Designing a helical minibinder against a WXG100 protein

The problem at this site is how to cover a long, greasy helical surface while accommodating the charged and polar side chains along its edges. The target, a bacterial WXG100 family type VII secretion protein, presents methionine, leucine and aromatic residues right beside arginine, lysine and glutamine.

Target sequence: MAIIGAVELLVTPDVLNQKAVEVEKNISNMRQRFDTMKTLVEKSKGYWIGEAGDMHRQNYSEQQDNIDQVLNRLSEHPIDLRSIAQTYSATELKVENIIQSLPGDVL

Starting binder, 82 residues: MEEMFEKIDEFLENADSMSPKEIADEADKLYKEGKKVAKEALKKMIEDPEGASLQDKMNLLHLVLLVMGLKMIKKIFEGANQ

Co-folded model of the target and the binder:
Amino acid sequence: MAIIGAVELLVTPDVLNQKAVEVEKNISNMRQRFDTMKTLVEKSKGYWIGEAGDMHRQNYSEQQDNIDQVLNRLSEHPIDLRSIAQTYSATELKVENIIQSLPGDVL
Amino acid sequence: MEEMFEKIDEFLENADSMSPKEIADEADKLYKEGKKVAKEALKKMIEDPEGASLQDKMNLLHLVLLVMGLKMIKKIFEGANQ
């Protein structure tokens, strides 16, 4: 449960900006690592040719698209982690517990 | 958590010099370890929700996404071994 009324009255624009900057820095780190992982997956084309290999790489590409949607959503609304849980239900992630444990002053 | 990210970064930095079998084996090892670390971090957040900082929550999300990717990398490079 998020208690927004009284908590929102205590939260300043500077605190919200600091949290947004922190989230964006984390997103940048995430993108760098996922770009490296994507390159590694693409490298597998040299080792595994055929429909089975193409299917697994396509599955990774679809997962990457889901991750990109999460990161884009966070970039647009840095403290809107509830939408992350909705996206990750389709990818079998249990992010909802993370969202429920966020402090109310950032939701 | 920092140690887990360091291990993953080391793997990603070294992957160009690794065989498909080595990549699959290391990805599997990191997947299993990362899953364990993520479960422990989640357990702590459930037990003390107000004790987790924003950075702690972002780290957990980051690790969960990495664990997902490692599982798929393991599968891809296991298939390449055939």
């Amino acid at each position: 449960m998020a208690i927004i009324g009284a908590v929102e009255l205590l939260v300043t624009p500077d605190v919200l900006n600091q949290k947004a900057v922190e989230v964006e820095k984390n997103i940048s780190n995430m993108r760098q690592r996922f770009d490296t992982m994507k390159t590694l997956v693409e490298k597998s084309k040299g080792y595994w040719i055929g429909e089975a290999g193409d299917m697994h790489r396509q599955n990774y590409s679809e997962q990457q698209d889901n991750i990109d949607q999460v990161l884009n959503r966070l970039s647009e609304h840095p403290i809107d982690l509830r939408s992350i849980a909705q996206t990750y239900s389709a990818t079998e992630l249990k992010v909802e517990n993370i969202i429920q444990s966020l402090p109310g002053d950032v939701l | 958590m920092e140690e887990m990210f360091e291990k993953i970064d080391e793997f990603l930095e070294n992957a160009d010099s690794m065989s498909p079998k080595e990549i699959a084996d290391e990805a599997d090892k990191l997947y299993k370890e990362g899953k364990k670390v993520a479960k422990e971090a989640l357990k702590k957040m459930i037990e003390d929700p107000e004790g987790a900082s924003l950075q702690d929550k972002m780290n957990l999300l980051h690790l969960v996404l990495l664990v997902m990717g490692l599982k798929m990398i393991k599968k891809i490079f296991e298939g390449a071994n055939q």

The binder lays its third helix along the target, roughly from target K19 to W48, while its first helix sits beside target R33, M37 and L40. All structures here, and all gains, losses and ties in binding, are computed rather than measured.

1. I76V likely makes the binder looser than the starting design. In helix 3, I76 reaches target V41 and H56, whereas valine, one carbon shorter, keeps only H56. Binder I73 also loses target V41, so thinner coverage of this hydrophobic spot is a plausible cause. Isoleucine stays.

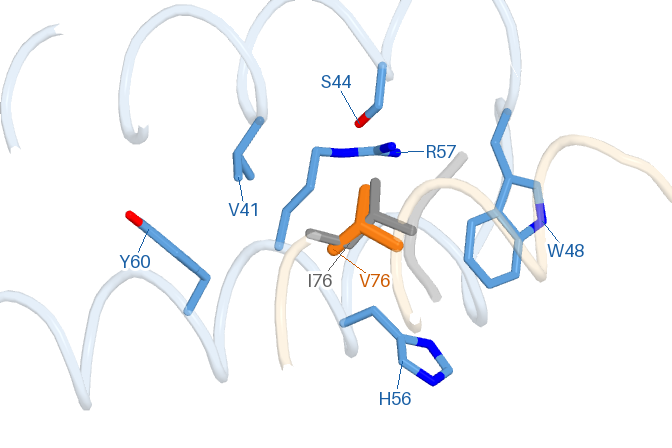
I76V beside target V41, H56 and Y60, with the old side chain in gray, the new one in orange and target residues in blue. Each close-up shows one of several predicted models, with close polar atoms joined by dashes; the discussion ignores those that don't recur across predictions.

2. For Q55E/M58W, the prediction is that binding worsens. Both sit early in helix 3. Tryptophan keeps methionine's contacts with target V23 and N26 and adds I27, M30 and L74, but glutamate gives up the hydrogen bond that glutamine makes to target N26. Either substitution could be responsible, and neither is kept.

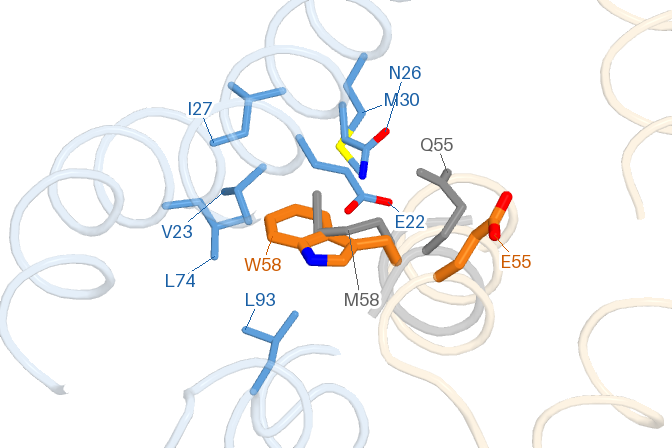
Q55E/M58W with target V23, N26, I27, M30 and L74.

3. The binder bearing F5Y/M72T is expected to engage the target less tightly than the starting design. Originally, F5 in helix 1 leans on target R33, and M72 in helix 3 spans target N59, Y60 and Q63. The variant cannot be placed reliably on the target, so its contacts offer no explanation. The pair is dropped.

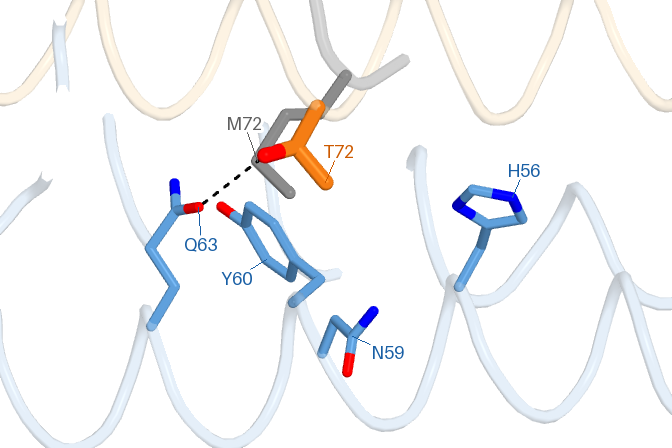
M72T with target H56, N59, Y60 and Q63.

4. The P49L/L61F variant is a weaker predicted binder than the starting design. Leucine in the binder's loop only grazes target L81 and V106, while position 61 in helix 3 exchanges target V95 for V70, L74 and I84. The binder moves and its Q55 loses the hydrogen bond to target N26, so the new hydrophobic contacts may come at a price elsewhere.

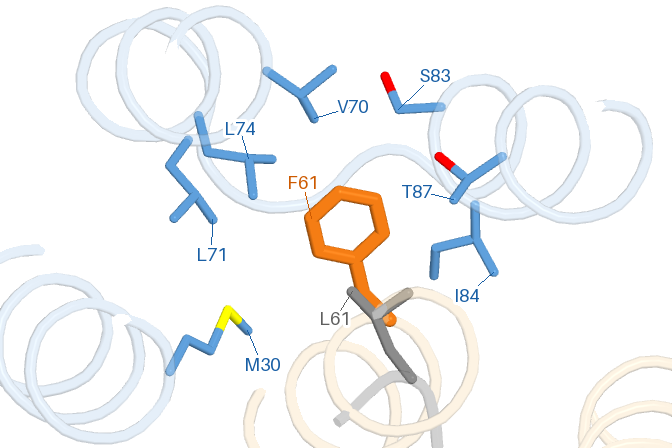
L61F with target V70, L74 and I84.

5. M68K/F77W likely gives a tighter binder than the starting design. Near the end of helix 3, tryptophan retains phenylalanine's contacts with target L40, S44 and Y47, adds K43, and donates a hydrogen bond to the L40 backbone, which a phenyl ring cannot do. Binder K68 only brushes target Q63, where methionine rested, and the pose changes. The indole is the more plausible contributor, though the pair does not isolate it. Both substitutions are carried forward.

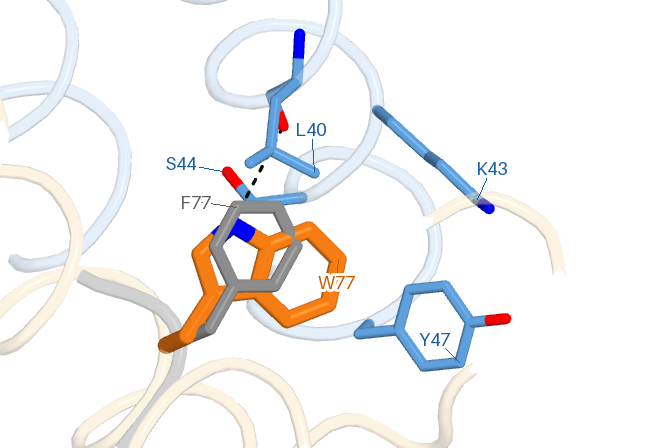
F77W with target L40, K43, S44 and Y47.

6. With D9E, predicted binding holds level with the best design so far. Either acid in helix 1 forms a salt bridge to target R33, although the binder shifts and its F5 and L66 leave that arginine. The flexible ion pair apparently tolerates an extra methylene. With nothing gained, D9 stays.

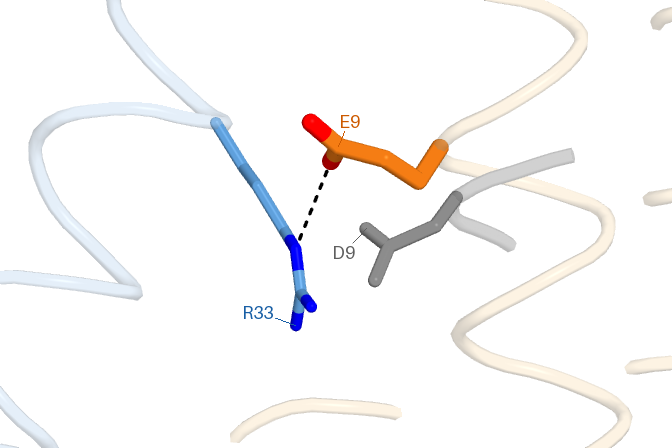
D9E with target R33.

7. The binder bearing P20Y is modelled to engage the target far less tightly than the best design so far. Proline and tyrosine both lie against target Y47, so the contacts do not explain the drop. Proline often suits the start of a helix, and here it may help shape the beginning of helix 2.

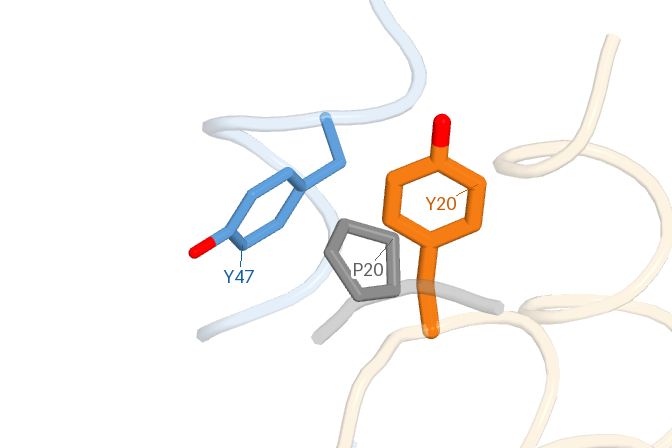
P20Y with target Y47.

8. The H62R/I76M variant is computed to be a weaker binder than the best design so far. In helix 3, H62 touches target M30 and hydrogen bonds to R33. Arginine touches target N26 and M30 but puts a positive charge near R33. Position 76 loses target V41, keeps H56 and gains S44, W48 and R57. Repulsion and the loss of V41 are both reasonable suspects.

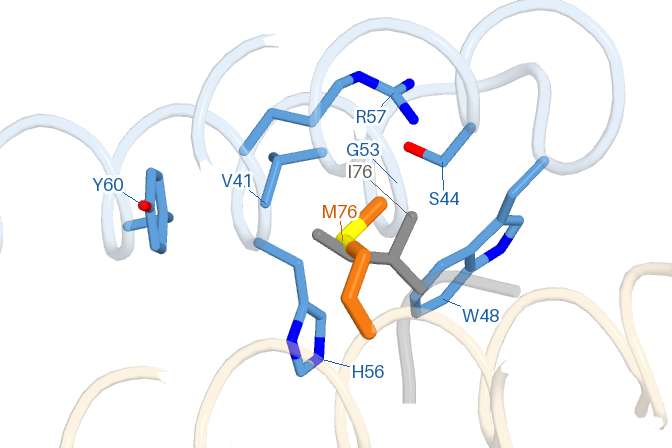
I76M with target V41, S44, W48, H56 and R57.

9. L54Q/I73Y likely makes the binder much looser than the best design so far. At the start of helix 3, glutamine leaves leucine's partners, target K19 and L81, for P78 and a hydrogen bond to the I79 backbone. Tyrosine keeps isoleucine's partners, target M37, L40 and V41, but the binder shifts and its F11 and I23 come off L40. The larger ring may crowd this cluster, though its effect cannot be separated from the glutamine's.

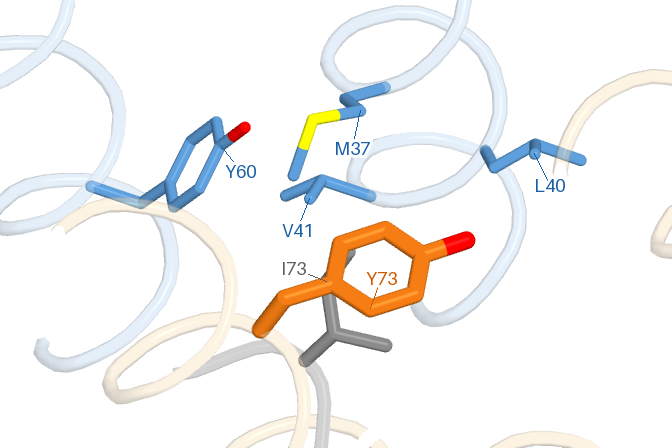
I73Y with target M37, L40, V41 and Y60.

10. For L54W, the expected result is that binding holds. Tryptophan trades target K19 and L81 for V23 and I79, and in the altered pose binder H62 loses its hydrogen bond to target R33 while binder L12 gains contact with that arginine. Gains and losses seem to cancel, and leucine is retained.

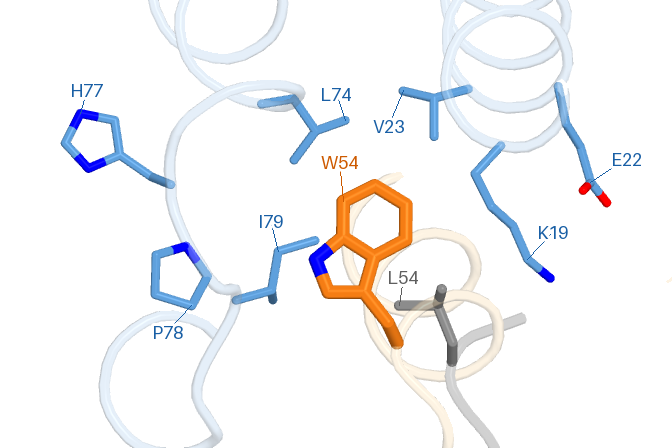
L54W with target K19, V23 and I79.

11. The binder bearing L42I/G79A is predicted to grip less tightly than the best design so far. L42 in helix 2 meets target Y88 and V95, while isoleucine finds no lasting partner. Alanine in helix 3 settles against target W48, which glycine only skims. The binder also moves and loses the salt bridge from its D16 to target K43, and these losses may outweigh the added methyl contact.

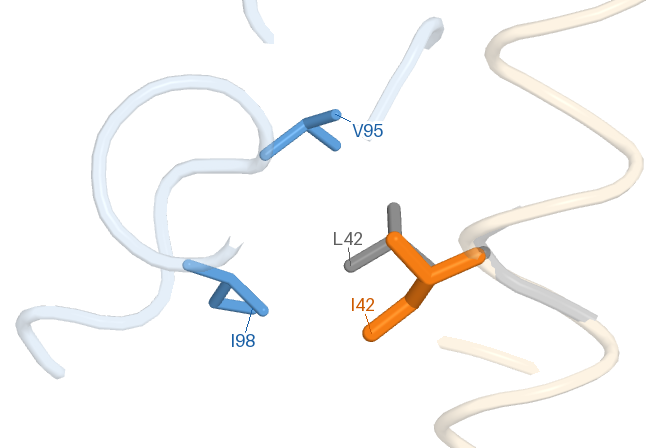
L42I with target V95 and I98, the old binder laid onto the new pose.

12. The K35N/K43R variant is about the same in predicted binding as the best design so far. Neither of these binder helix 2 positions holds a lasting contact with the target before or after, which fits the neutral result. Both lysines stay.

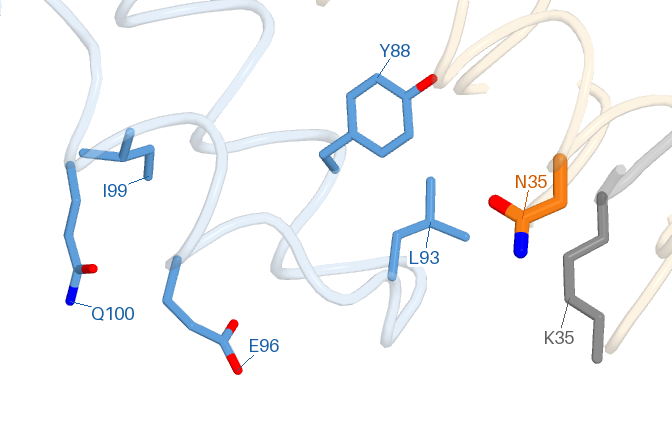
K35N with target Y88, E96 and I99.

13. W77K likely loosens binding relative to the best design so far. Lysine loses the hydrogen bond to the target L40 backbone and all of the ring's packing against L40, K43, S44 and Y47. As a lone substitution, this supports the idea that a broad aromatic face suits the patch better than a flexible, charged chain.

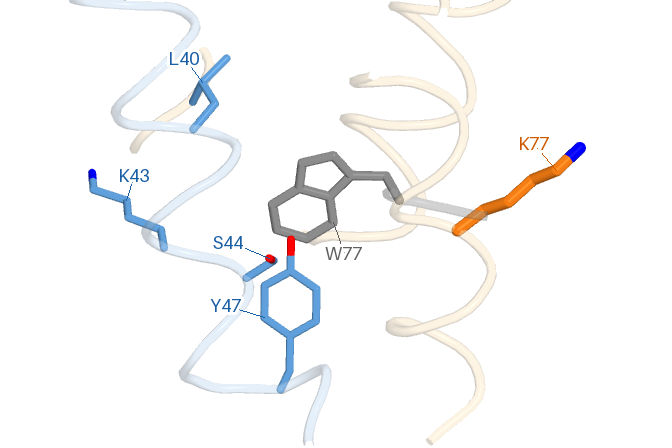
W77K with target L40, K43, S44 and Y47.

14. With D9Y/M72N, computed binding worsens sharply. Tyrosine cannot preserve the salt bridge to target R33, and the short, polar asparagine loses methionine's hold on target N59, Y60 and Q63. Neither finds a stable partner, and as the binder shifts, its H62 also loses the hydrogen bond to R33. Disrupting separate parts of the interface at once may explain the size of the drop.

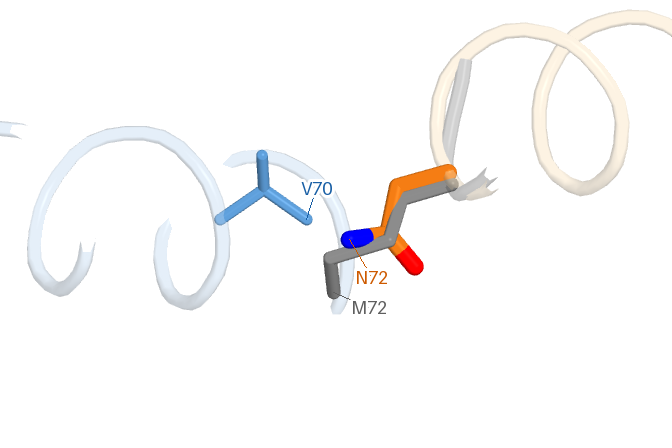
M72N with target V70, the old binder laid onto the new pose.

15. The binder bearing H62Y/G79W is expected to engage about as tightly as the best design so far. Tyrosine keeps target M30 and gains N26 but gives up histidine's interactions with R33. Farther along helix 3, tryptophan rests against target W48. The substitutions could be individually neutral or could offset each other, and neither is kept.

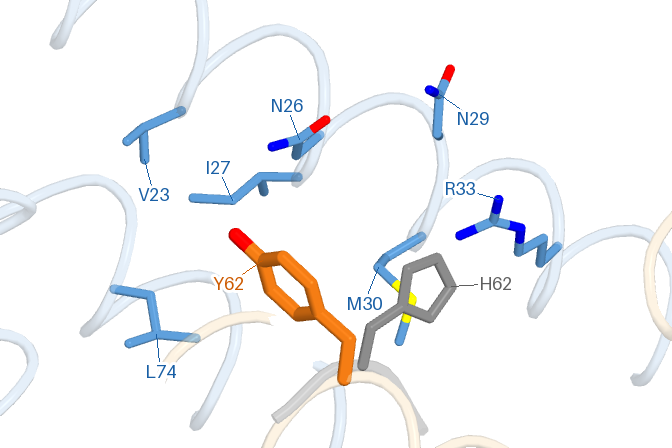
H62Y with target N26, M30 and R33.

16. The E10K/M45F variant is a stronger predicted binder than the best design so far. Neither position 10 in helix 1 nor position 45 in helix 2 touches the target consistently, before or after, so direct contacts do not explain the gain. The pose does change, perhaps through altered charge or packing within the binder. Both substitutions are carried forward.

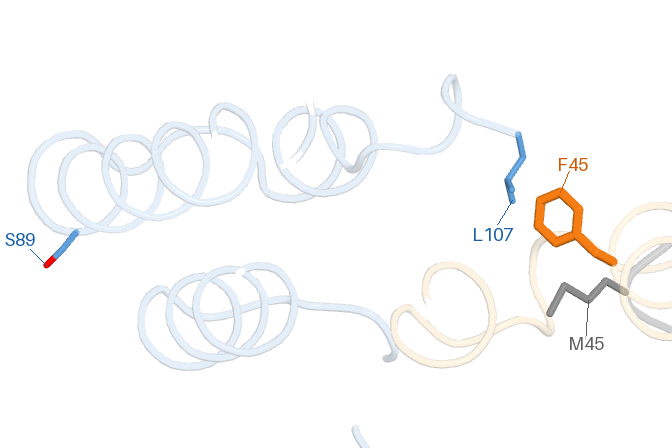
M45F with target S89 and L107.

17. L65K likely makes the binder looser than the best design so far. In the middle of helix 3, lysine preserves leucine's contacts with target F34 and I67 and adds a hydrogen bond to target N66. However, the binder shifts and its L54 leaves target K19, E22 and V23. The new bond probably does not repay the cost of placing a charge in hydrophobic surroundings.

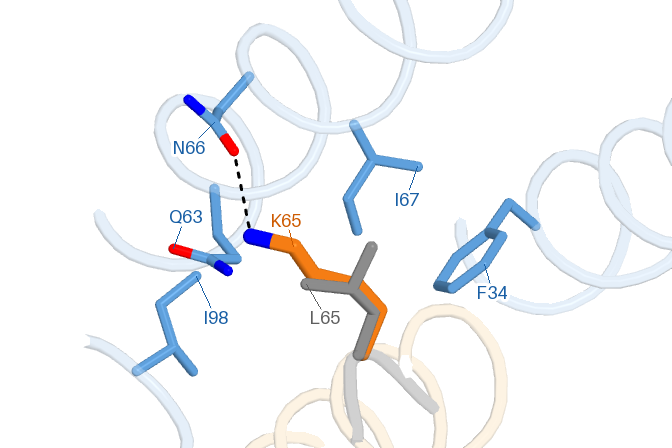
L65K with target F34, N66 and I67, the old binder laid onto the new pose.

18. For G69P, the prediction is that binding improves. Glycine in helix 3 scarcely reaches target M37 and Y60, whereas proline nestles against Y60 and I67. In the adjusted pose, binder L70 gains target M37 and binder I73 trades target L40 for Y60, although binder D16 loses a backbone hydrogen bond to target K43. Proline usually disrupts a helix, but here its ring may fill a gap or bend the helix into a closer fit. It is kept.

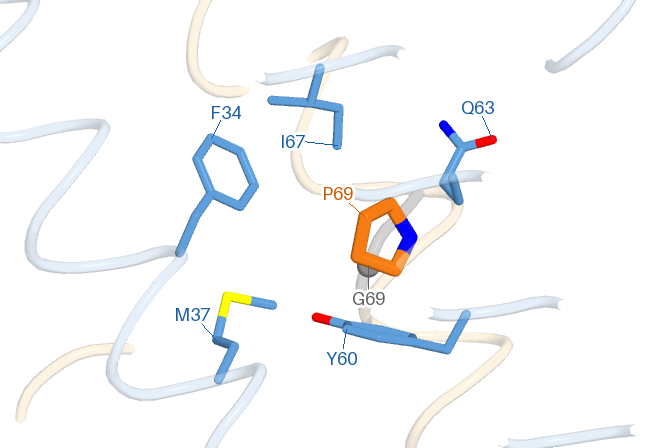
G69P with target M37, Y60 and I67, the old binder laid onto the new pose.

The best design overall carries E10K/M45F/M68K/G69P/F77W. It is predicted to bind far better than the starting design, and its interface is modelled with confidence.

Final sequence: MEEMFEKIDKFLENADSMSPKEIADEADKLYKEGKKVAKEALKKFIEDPEGASLQDKMNLLHLVLLVKPLKMIKKIWEGANQ

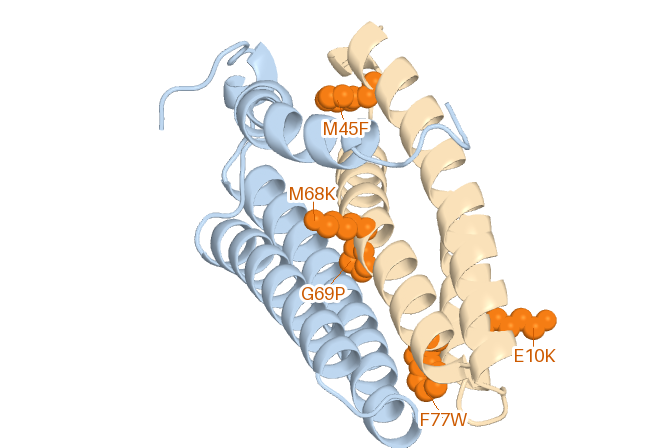
The final complex, with the target in pale blue, the binder in pale orange and side chains that differ from the start as orange spheres.

For this target, the predictions favor a closely fitted hydrophobic face on binder helix 3. Leucines at 65 and 66 cover target F34, proline at 69 meets target Y60 and I67, methionine at 72 spans target N59, Y60 and Q63, and isoleucines at 73 and 76 cover target V41. Position 77 favors an aromatic ring, with tryptophan also offering a hydrogen bond to the target backbone. Binder F11, A15 and I23 close in around target L40, and binder P20 is best left beside target Y47.

Along the edges, the favored design keeps complementary polar partners: an acid at 9 and histidine at 62 for target R33, aspartate at 16 for target K43, and glutamine at 55 for target N26. The predictions argue against lysine at 65 or 77, shortening 76 and tyrosine at 20. Less directly, since the evidence comes from paired substitutions, they also disfavor short polar residues at 72, tyrosine at 73 and arginine at 62. Extra bulk or extra contacts alone do not reliably improve predicted binding, so each substitution is best judged by what happens across the whole interface.